# Fitting a minibinder to a helix-turn-helix protein

A helical surface that mixes small and branched nonpolar side chains with amides, hydroxyls and charges poses an awkward problem: a binder must cover the greasy parts without stranding the polar groups beside them. Here that surface belongs to a helix-turn-helix DNA binding domain protein from an unclassified Caudoviricetes virus, and the binder has 89 residues. All structures and outcomes below come from computation, with no assay behind them.

Target sequence: MKSTGETISQTVENLLAIRVSEDRESLAGSTVRKVYTKKLSELADHLGVSDAYLPRKIKAGSWDAKEIDQLADFFEMWPGDFVPGPGDEKME

Starting binder: SIKERIIRSFLQELRKIAEGDGDAEDSLAWFIFLLKQLFRSTDLTPEEREEAKEEAREYWRILERKARRDGVDDEFIDEKKEEFEEAIA

Predicted complex (target, then binder):
């Protein structure tokens, strides 16, 4: 059974991967790892945490309401997009 | 839903890579990166997984053909093809 924190972290990783791919052309000649590292650092700066701390937050799934708001702002989404809503039944 | 949007976004990026004018060897690496994220880190239903496989195979065929045409080493392409099949298995 996946916790809410684990679900949020999975969504973050997927959104980061998409943004990394979207940025690849503007960073011509950069490897996947270089672009990913840069995007991860941008998110860490947005959240106000160190580059080293962010991967630990993602792995632990340790997200509070303020951080969920910051994620939503960074990815241009709604905070409710990161948390399962009451209207979502047991989707397969 | 957010999951459906994420799946669509992954598949759109895979299409852009396959159809784009980027270096073919680099394109192979980017394609596999995103493919693995989609199939290993997105909670796909069986129906979503099968639909994504069919679409990803279509884009892979385009990219593989381009890579061989552009002279990318066949052994490298075959290695990436194995990674492709493993990721969608």
């Amino acid at each position: 059974m996946k916790s809410t924190g684990e679900t949020i972290s999975q969504t973050v990783e997927n959104l980061l991967a998409i943004r990394v791919s979207e940025d690849r052309e503007s960073l011509a000649g950069s490897t996947v790892r270089k672009v990913y590292t840069k995007k991860l650092s941008e998110l860490a700066d947005h959240l106000g945490v160190s580059d080293a701390y962010l991967p630990r937050k993602i792995k632990a799934g340790s997200w509070d309401a303020k951080e969920i708001d910051q994620l939503a702002d960074f990815f241009e989404m709604w905070p409710g997009d990161f948390v399962p809503g009451p209207g979502d039944e047991k989707m397969e | 839903s957010i999951k459906e949007r994420i799946i669509r976004s992954f598949l759109q990026e895979l299409r852009k890579i396959a159809e784009g004018d980027g270096d073919a060897e680099d394109s192979l690496a980017w394609f596999i990166f995103l493919l693995k994220q989609l199939f290993r880190s997105t909670d796909l239903t069986p129906e979503e997984r099968e639909e994504a496989k069919e679409e990803a195979r279509e884009y892979w065929r385009i990219l593989e053909r381009k890579a061989r045409r552009d002279g990318v080493d066949d052994e490298f392409i075959d290695e990436k093809k194995e990674e492709f099949e493993e990721a969608i298995a």

At the start, the binder's first helix lays I6, S9 and F10 along the stretch from target N14 to target I18. Its second helix brings W30, F33 and L34 to the area around target A17, S21 and V32. Target residues are always labelled as such, and all others are the binder's. Each trial modifies the running best, and only improvements are carried forward.

## Trial 1: S9R

Adding S9R to the binder should make binding little different. Serine 9, on helix 1, rests against target I18. Arginine keeps that contact and forms a salt bridge with target E22, while F33 picks up target Y36. An exposed ion pair may only just repay the cost of shedding water. The starting design stays.

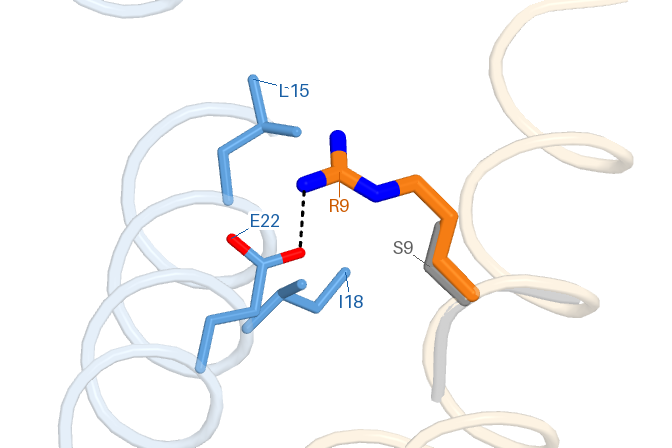
S9R beside target L15, I18 and E22, with the old side chain gray, the new one orange and target residues blue. Dashes in these pictures mark polar contacts in a single prediction; a bond that most other predictions lack is treated as absent in the text.

## Trial 2: I6L and I17L

Applied together, I6L and I17L are predicted to be detrimental to binding. Both helix 1 positions keep their partners: target N14 and L15 for residue 6, and target R24 for residue 17. Leucine branches farther from the backbone than isoleucine, so shape may matter, but the contacts do not explain the loss.

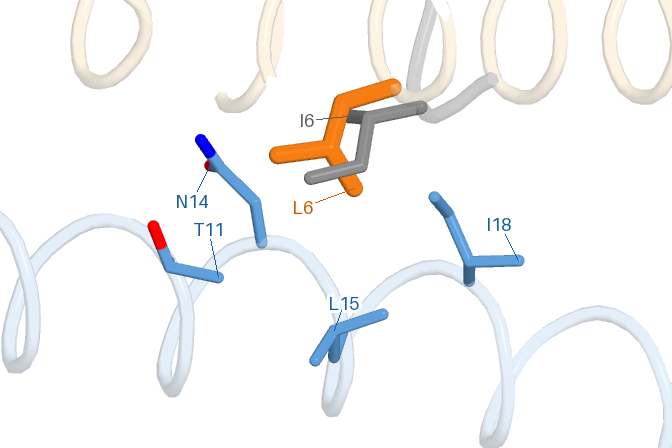
I6L among target T11, N14, L15 and I18.

## Trial 3: D26Q and S41G

The binder bearing D26Q and S41G outperforms the running best in the prediction. On helix 2, D26 has no stable partner, whereas glutamine grazes target G29. Residue 41 hydrogen bonds to target Q10 and N14 through its backbone, so glycine keeps those bonds, although neighbouring T42 loses its bond to target N14. The contacts offer no clear reason for the gain. Both mutations are carried forward.

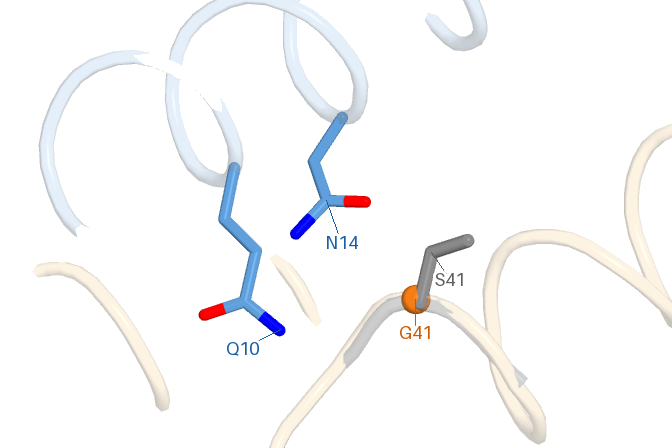
S41G next to target Q10 and N14.

## Trial 4: Q37S

With Q37S, predicted affinity stays about level. Glutamine 37, on helix 2, hydrogen bonds to target N14 and lies against target A17, while the shorter serine hardly reaches either. T42 regains its bond to target N14, which may compensate. The running best keeps its glutamine.

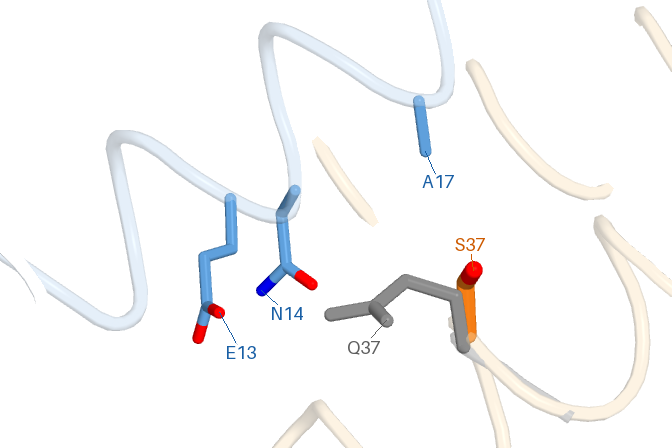
Q37S facing target E13, N14 and A17.

## Trial 5: I6M and E13T

Adding I6M and E13T should make binding much weaker. Methionine retains the contacts of I6 and adds target T11. Farther along helix 1, threonine still touches target S21 but lacks glutamate's hydrogen bond to it and the salt bridge to target R24. Elsewhere, F10 leaves target A17, and D43 loses a salt bridge to target K2. The missing polar links are a plausible cause, though neither mutation is tested alone.

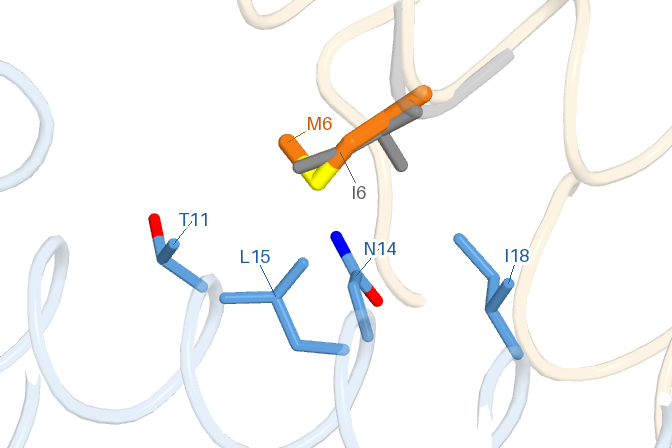
I6M with target T11, N14, L15 and I18.

## Trial 6: L34H

L34H is predicted to be strongly detrimental to binding. Leucine 34, on helix 2, sits against target A17 and S21, whereas histidine only brushes these and target R24. I17 also loses target R24, and W30 loses target S21. Small target side chains leave a shallow surface that an aliphatic group probably covers better than a flat, polar ring.

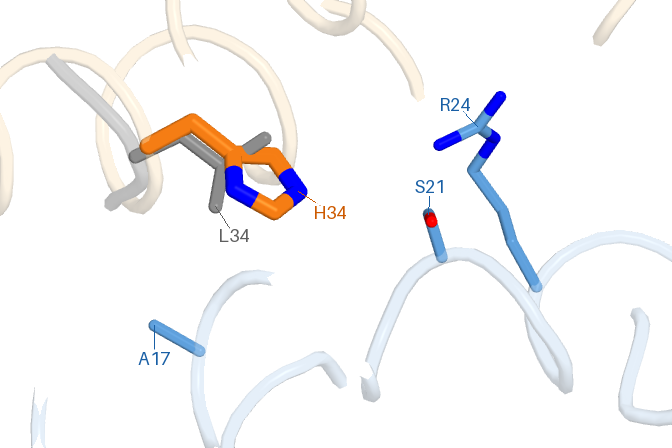
L34H near target A17, S21 and R24.

## Trial 7: F33V and L34F

The binder bearing F33V and L34F is predicted to fall far short of the running best. From helix 2, F33 spans target A17, V20, V32 and Y36, but valine reaches only target V32. Phenylalanine at 34 keeps target S21 and trades target A17 for target V20. Neither position now covers target A17, which suggests that the placement of nonpolar bulk matters.

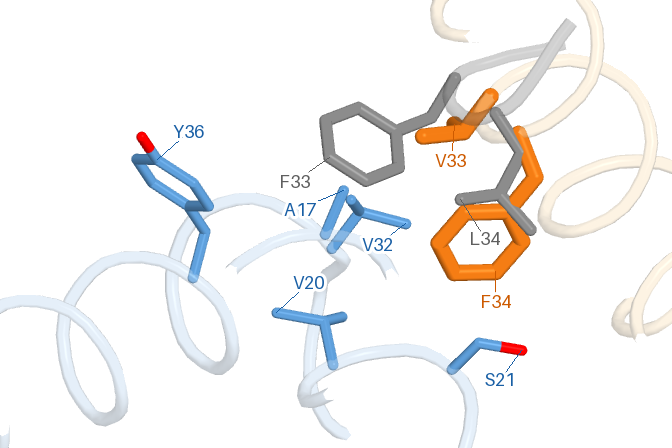
F33V and L34F against target A17, V20, S21, V32 and Y36.

## Trial 8: F10S and T42S

With F10S and T42S, predicted affinity goes down. The F10 ring covers target N14, A17 and I18, while serine merely skims target I18. In the loop, S42 gains a hydrogen bond to target N14, but Q37 loses its own. Removing the ring is the likelier cause, although the pair cannot be separated.

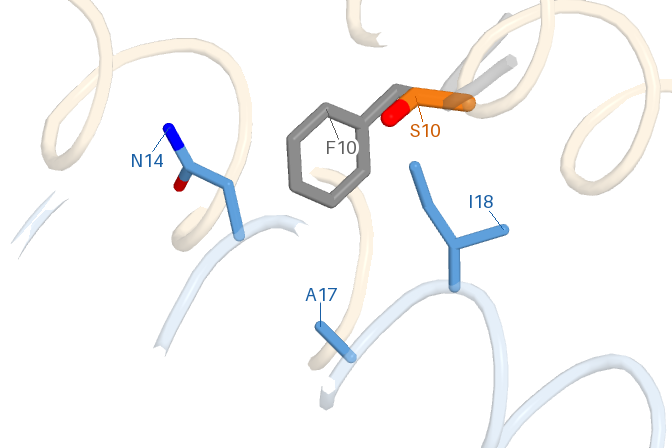
F10S over target N14, A17 and I18.

## Trial 9: F33A

Adding F33A should make binding weaker. Alanine holds on to target V32 but gives up target A17, V20 and Y36. This mutation stands alone, so it gives cleaner evidence than trial 7 that the ring contributes, probably by bridging nonpolar groups that a short side chain cannot reach together.

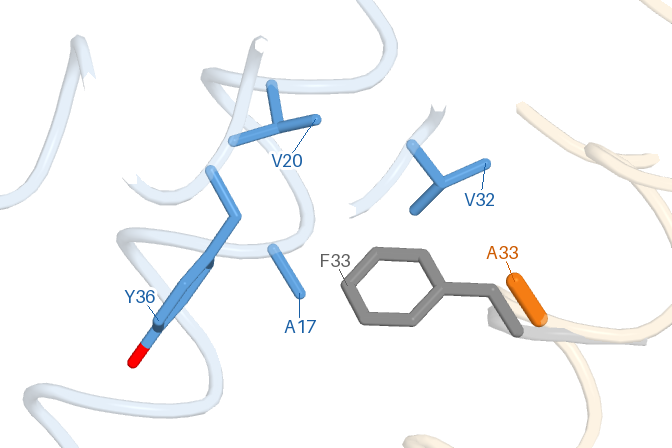
F33A amid target A17, V20, V32 and Y36.

## Trial 10: E13T, Q37R and G41F

Together, E13T, Q37R and G41F are predicted to be highly detrimental to binding. Threonine again lacks the hydrogen bond to target S21 and the salt bridge to target R24. R37 still bonds to target N14 but leaves target A17, and F41 preserves the backbone bonds. I6, F10 and I17 all lose some packing. E13T now appears in two large losses, which makes it a suspect without isolating it.

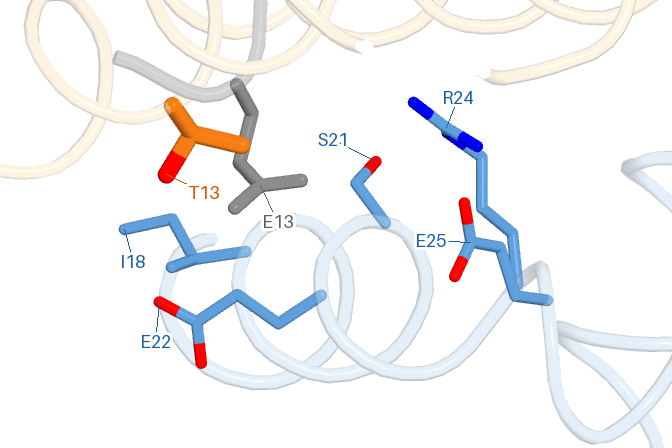
E13T alongside target I18, S21, E22, R24 and E25.

## Trial 11: I6V and K16A

The binder bearing I6V and K16A underperforms the running best by a wide predicted margin. Valine, one carbon smaller than isoleucine, keeps target N14 but loses target L15. Residue 16, also on helix 1, only grazes target R24 as either lysine or alanine. Poorer nonpolar packing may contribute, but such modest contact changes hardly explain so large a drop.

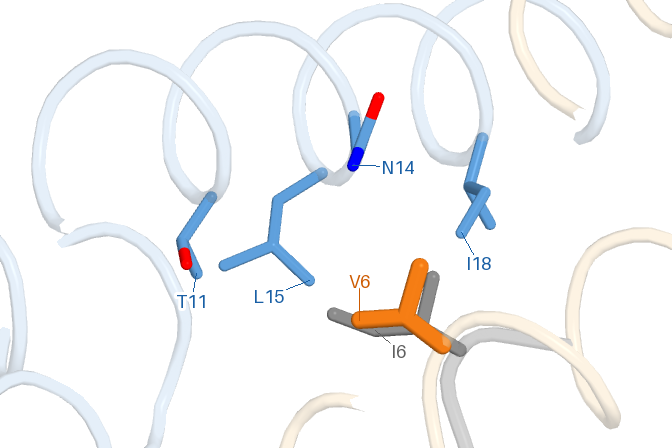
I6V beside target T11, N14, L15 and I18.

## Trial 12: W30L

With W30L, predicted affinity goes up. Tryptophan spreads across target V20, S21, R24, V32 and V35, while leucine settles against target S21, L27 and V32. Q26 now hydrogen bonds to the backbone of target L27, and T42 to target N14, though I17 loses target R24. The smaller side chain may let helix 2 seat more comfortably, despite touching less of the target itself. W30L is carried forward.

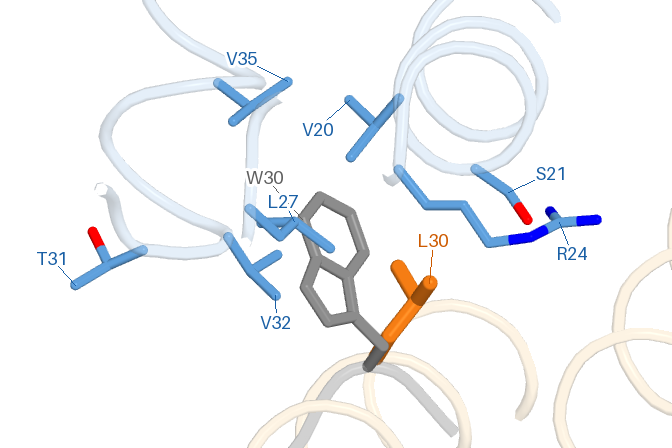
W30L surrounded by target V20, S21, R24, L27, T31, V32 and V35.

## Trial 13: L30R

Adding L30R should make binding much weaker. Arginine hydrogen bonds to target S21, including its backbone, and still touches target L27. However, it leaves target V32 and puts a positive charge near target R24. Repulsion and lost nonpolar contact probably outweigh the new bonds.

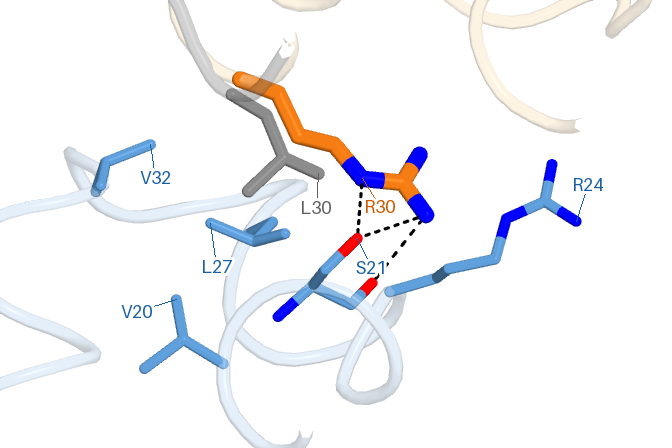
L30R with target V20, S21, R24, L27 and V32.

## Trial 14: L30S

L30S is predicted to be detrimental to binding. Serine loses leucine's packing against target S21 and makes only glancing contact with target L27 and V32. Taken with tryptophan and arginine, this suggests that position 30 suits a medium-sized nonpolar side chain. Leucine stays.

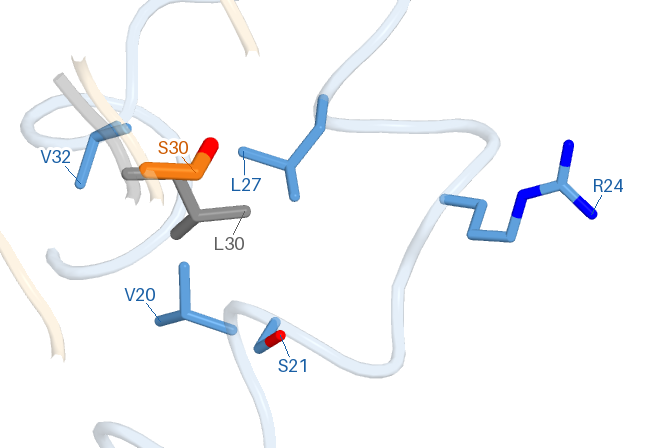
L30S with target V20, S21, R24, L27 and V32.

## Trial 15: S9R, T42V and E48Q

The binder bearing S9R, T42V and E48Q is predicted to outperform the running best. R9 keeps target I18 and adds the salt bridge to target E22. Valine at 42 lacks the hydroxyl of threonine, and the hydrogen bond to target N14 disappears. Residue 48, on helix 3, has no lasting target contact in either form, and L30 slips off target L27. S9R alone is neutral in trial 1, so the salt bridge cannot simply take the credit. All three mutations are carried forward.

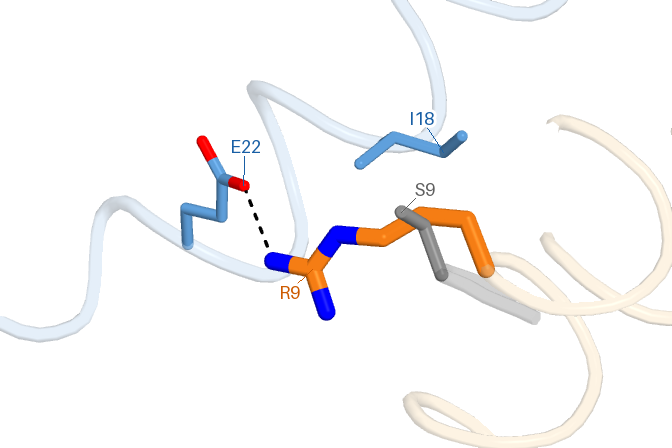
S9R next to target I18 and E22.

## Trial 16: R69E

With R69E, predicted affinity is essentially unchanged. Neither arginine nor glutamate at this helix 3 position engages the target, which probably explains why reversing the charge matters so little. The mutation is not kept.

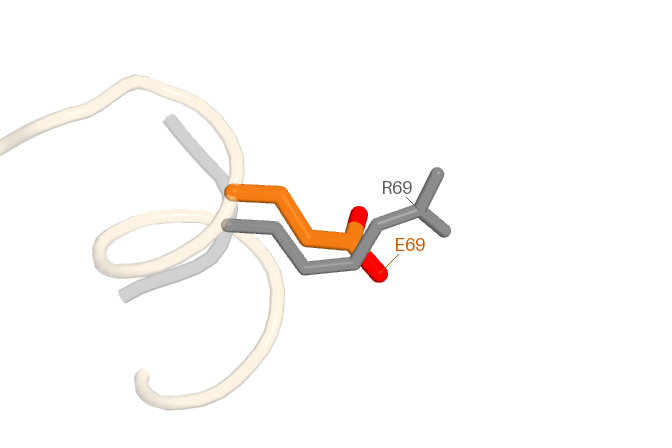
R69E, with no target residue near enough to draw.

## Trial 17: F10M, A29E and D74P

Adding F10M, A29E and D74P should make binding much weaker. Methionine loses the hold that F10 has on target N14, A17 and I18. On helix 2, E29 loses alanine's light touch on target V32, and residue 74, on helix 4, has no steady partner before or after. The binder shifts on the target, breaking the contacts of R9 and the bond from E13 to target S21. Loss of the ring could be responsible, but so could the added charge or a helix disturbed by proline.

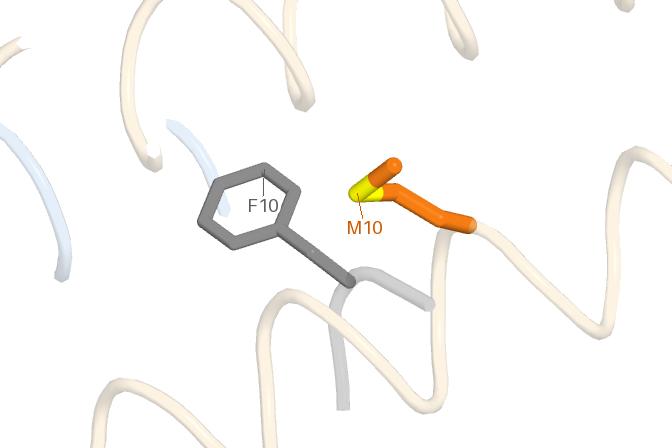
F10M, with the old binder laid onto the new pose and no target residue near enough to draw.

## The final design

The overall best is the design from trial 15, carrying S9R, D26Q, W30L, S41G, T42V and E48Q. It is predicted to bind far better than the starting design, and its interface is modelled with confidence.

Final binder: SIKERIIRRFLQELRKIAEGDGDAEQSLALFIFLLKQLFRGVDLTPEQREEAKEEAREYWRILERKARRDGVDDEFIDEKKEEFEEAIA

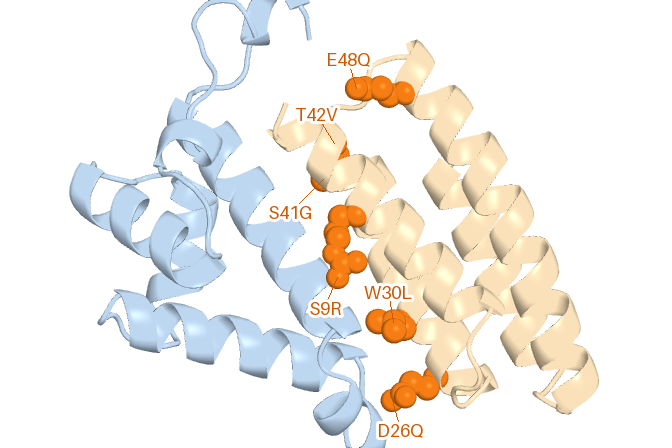
The final complex, with the target pale blue, the binder pale orange and side chains that differ from the start as orange spheres.

## What this target wants

The predictions favor a nonpolar centre around target A17: aromatic rings at binder positions 10 and 33, leucine at 34, and another leucine at 30 against target S21 and V32. Single mutations support the choices at 30, 33 and 34. The case for F10, like that for I6 and E13, rests on combined mutations.

Around that centre, the favored design places polar partners. E13 bonds to target S21, Q26 to the backbone of target L27 and S30, and both Q37 and the G41 backbone to target N14, although serine is tolerated at 37. R5 and R9 pair with target D81 and E22, respectively, and I2 covers target M77.

The predictions argue against shrinking F33, putting histidine at 34, or making residue 30 very large, very small or positively charged beside target R24. Replacing I6, F10 or E13 also looks risky. An added hydrogen bond or salt bridge does not guarantee better predicted binding, especially when it comes at the cost of nonpolar fit.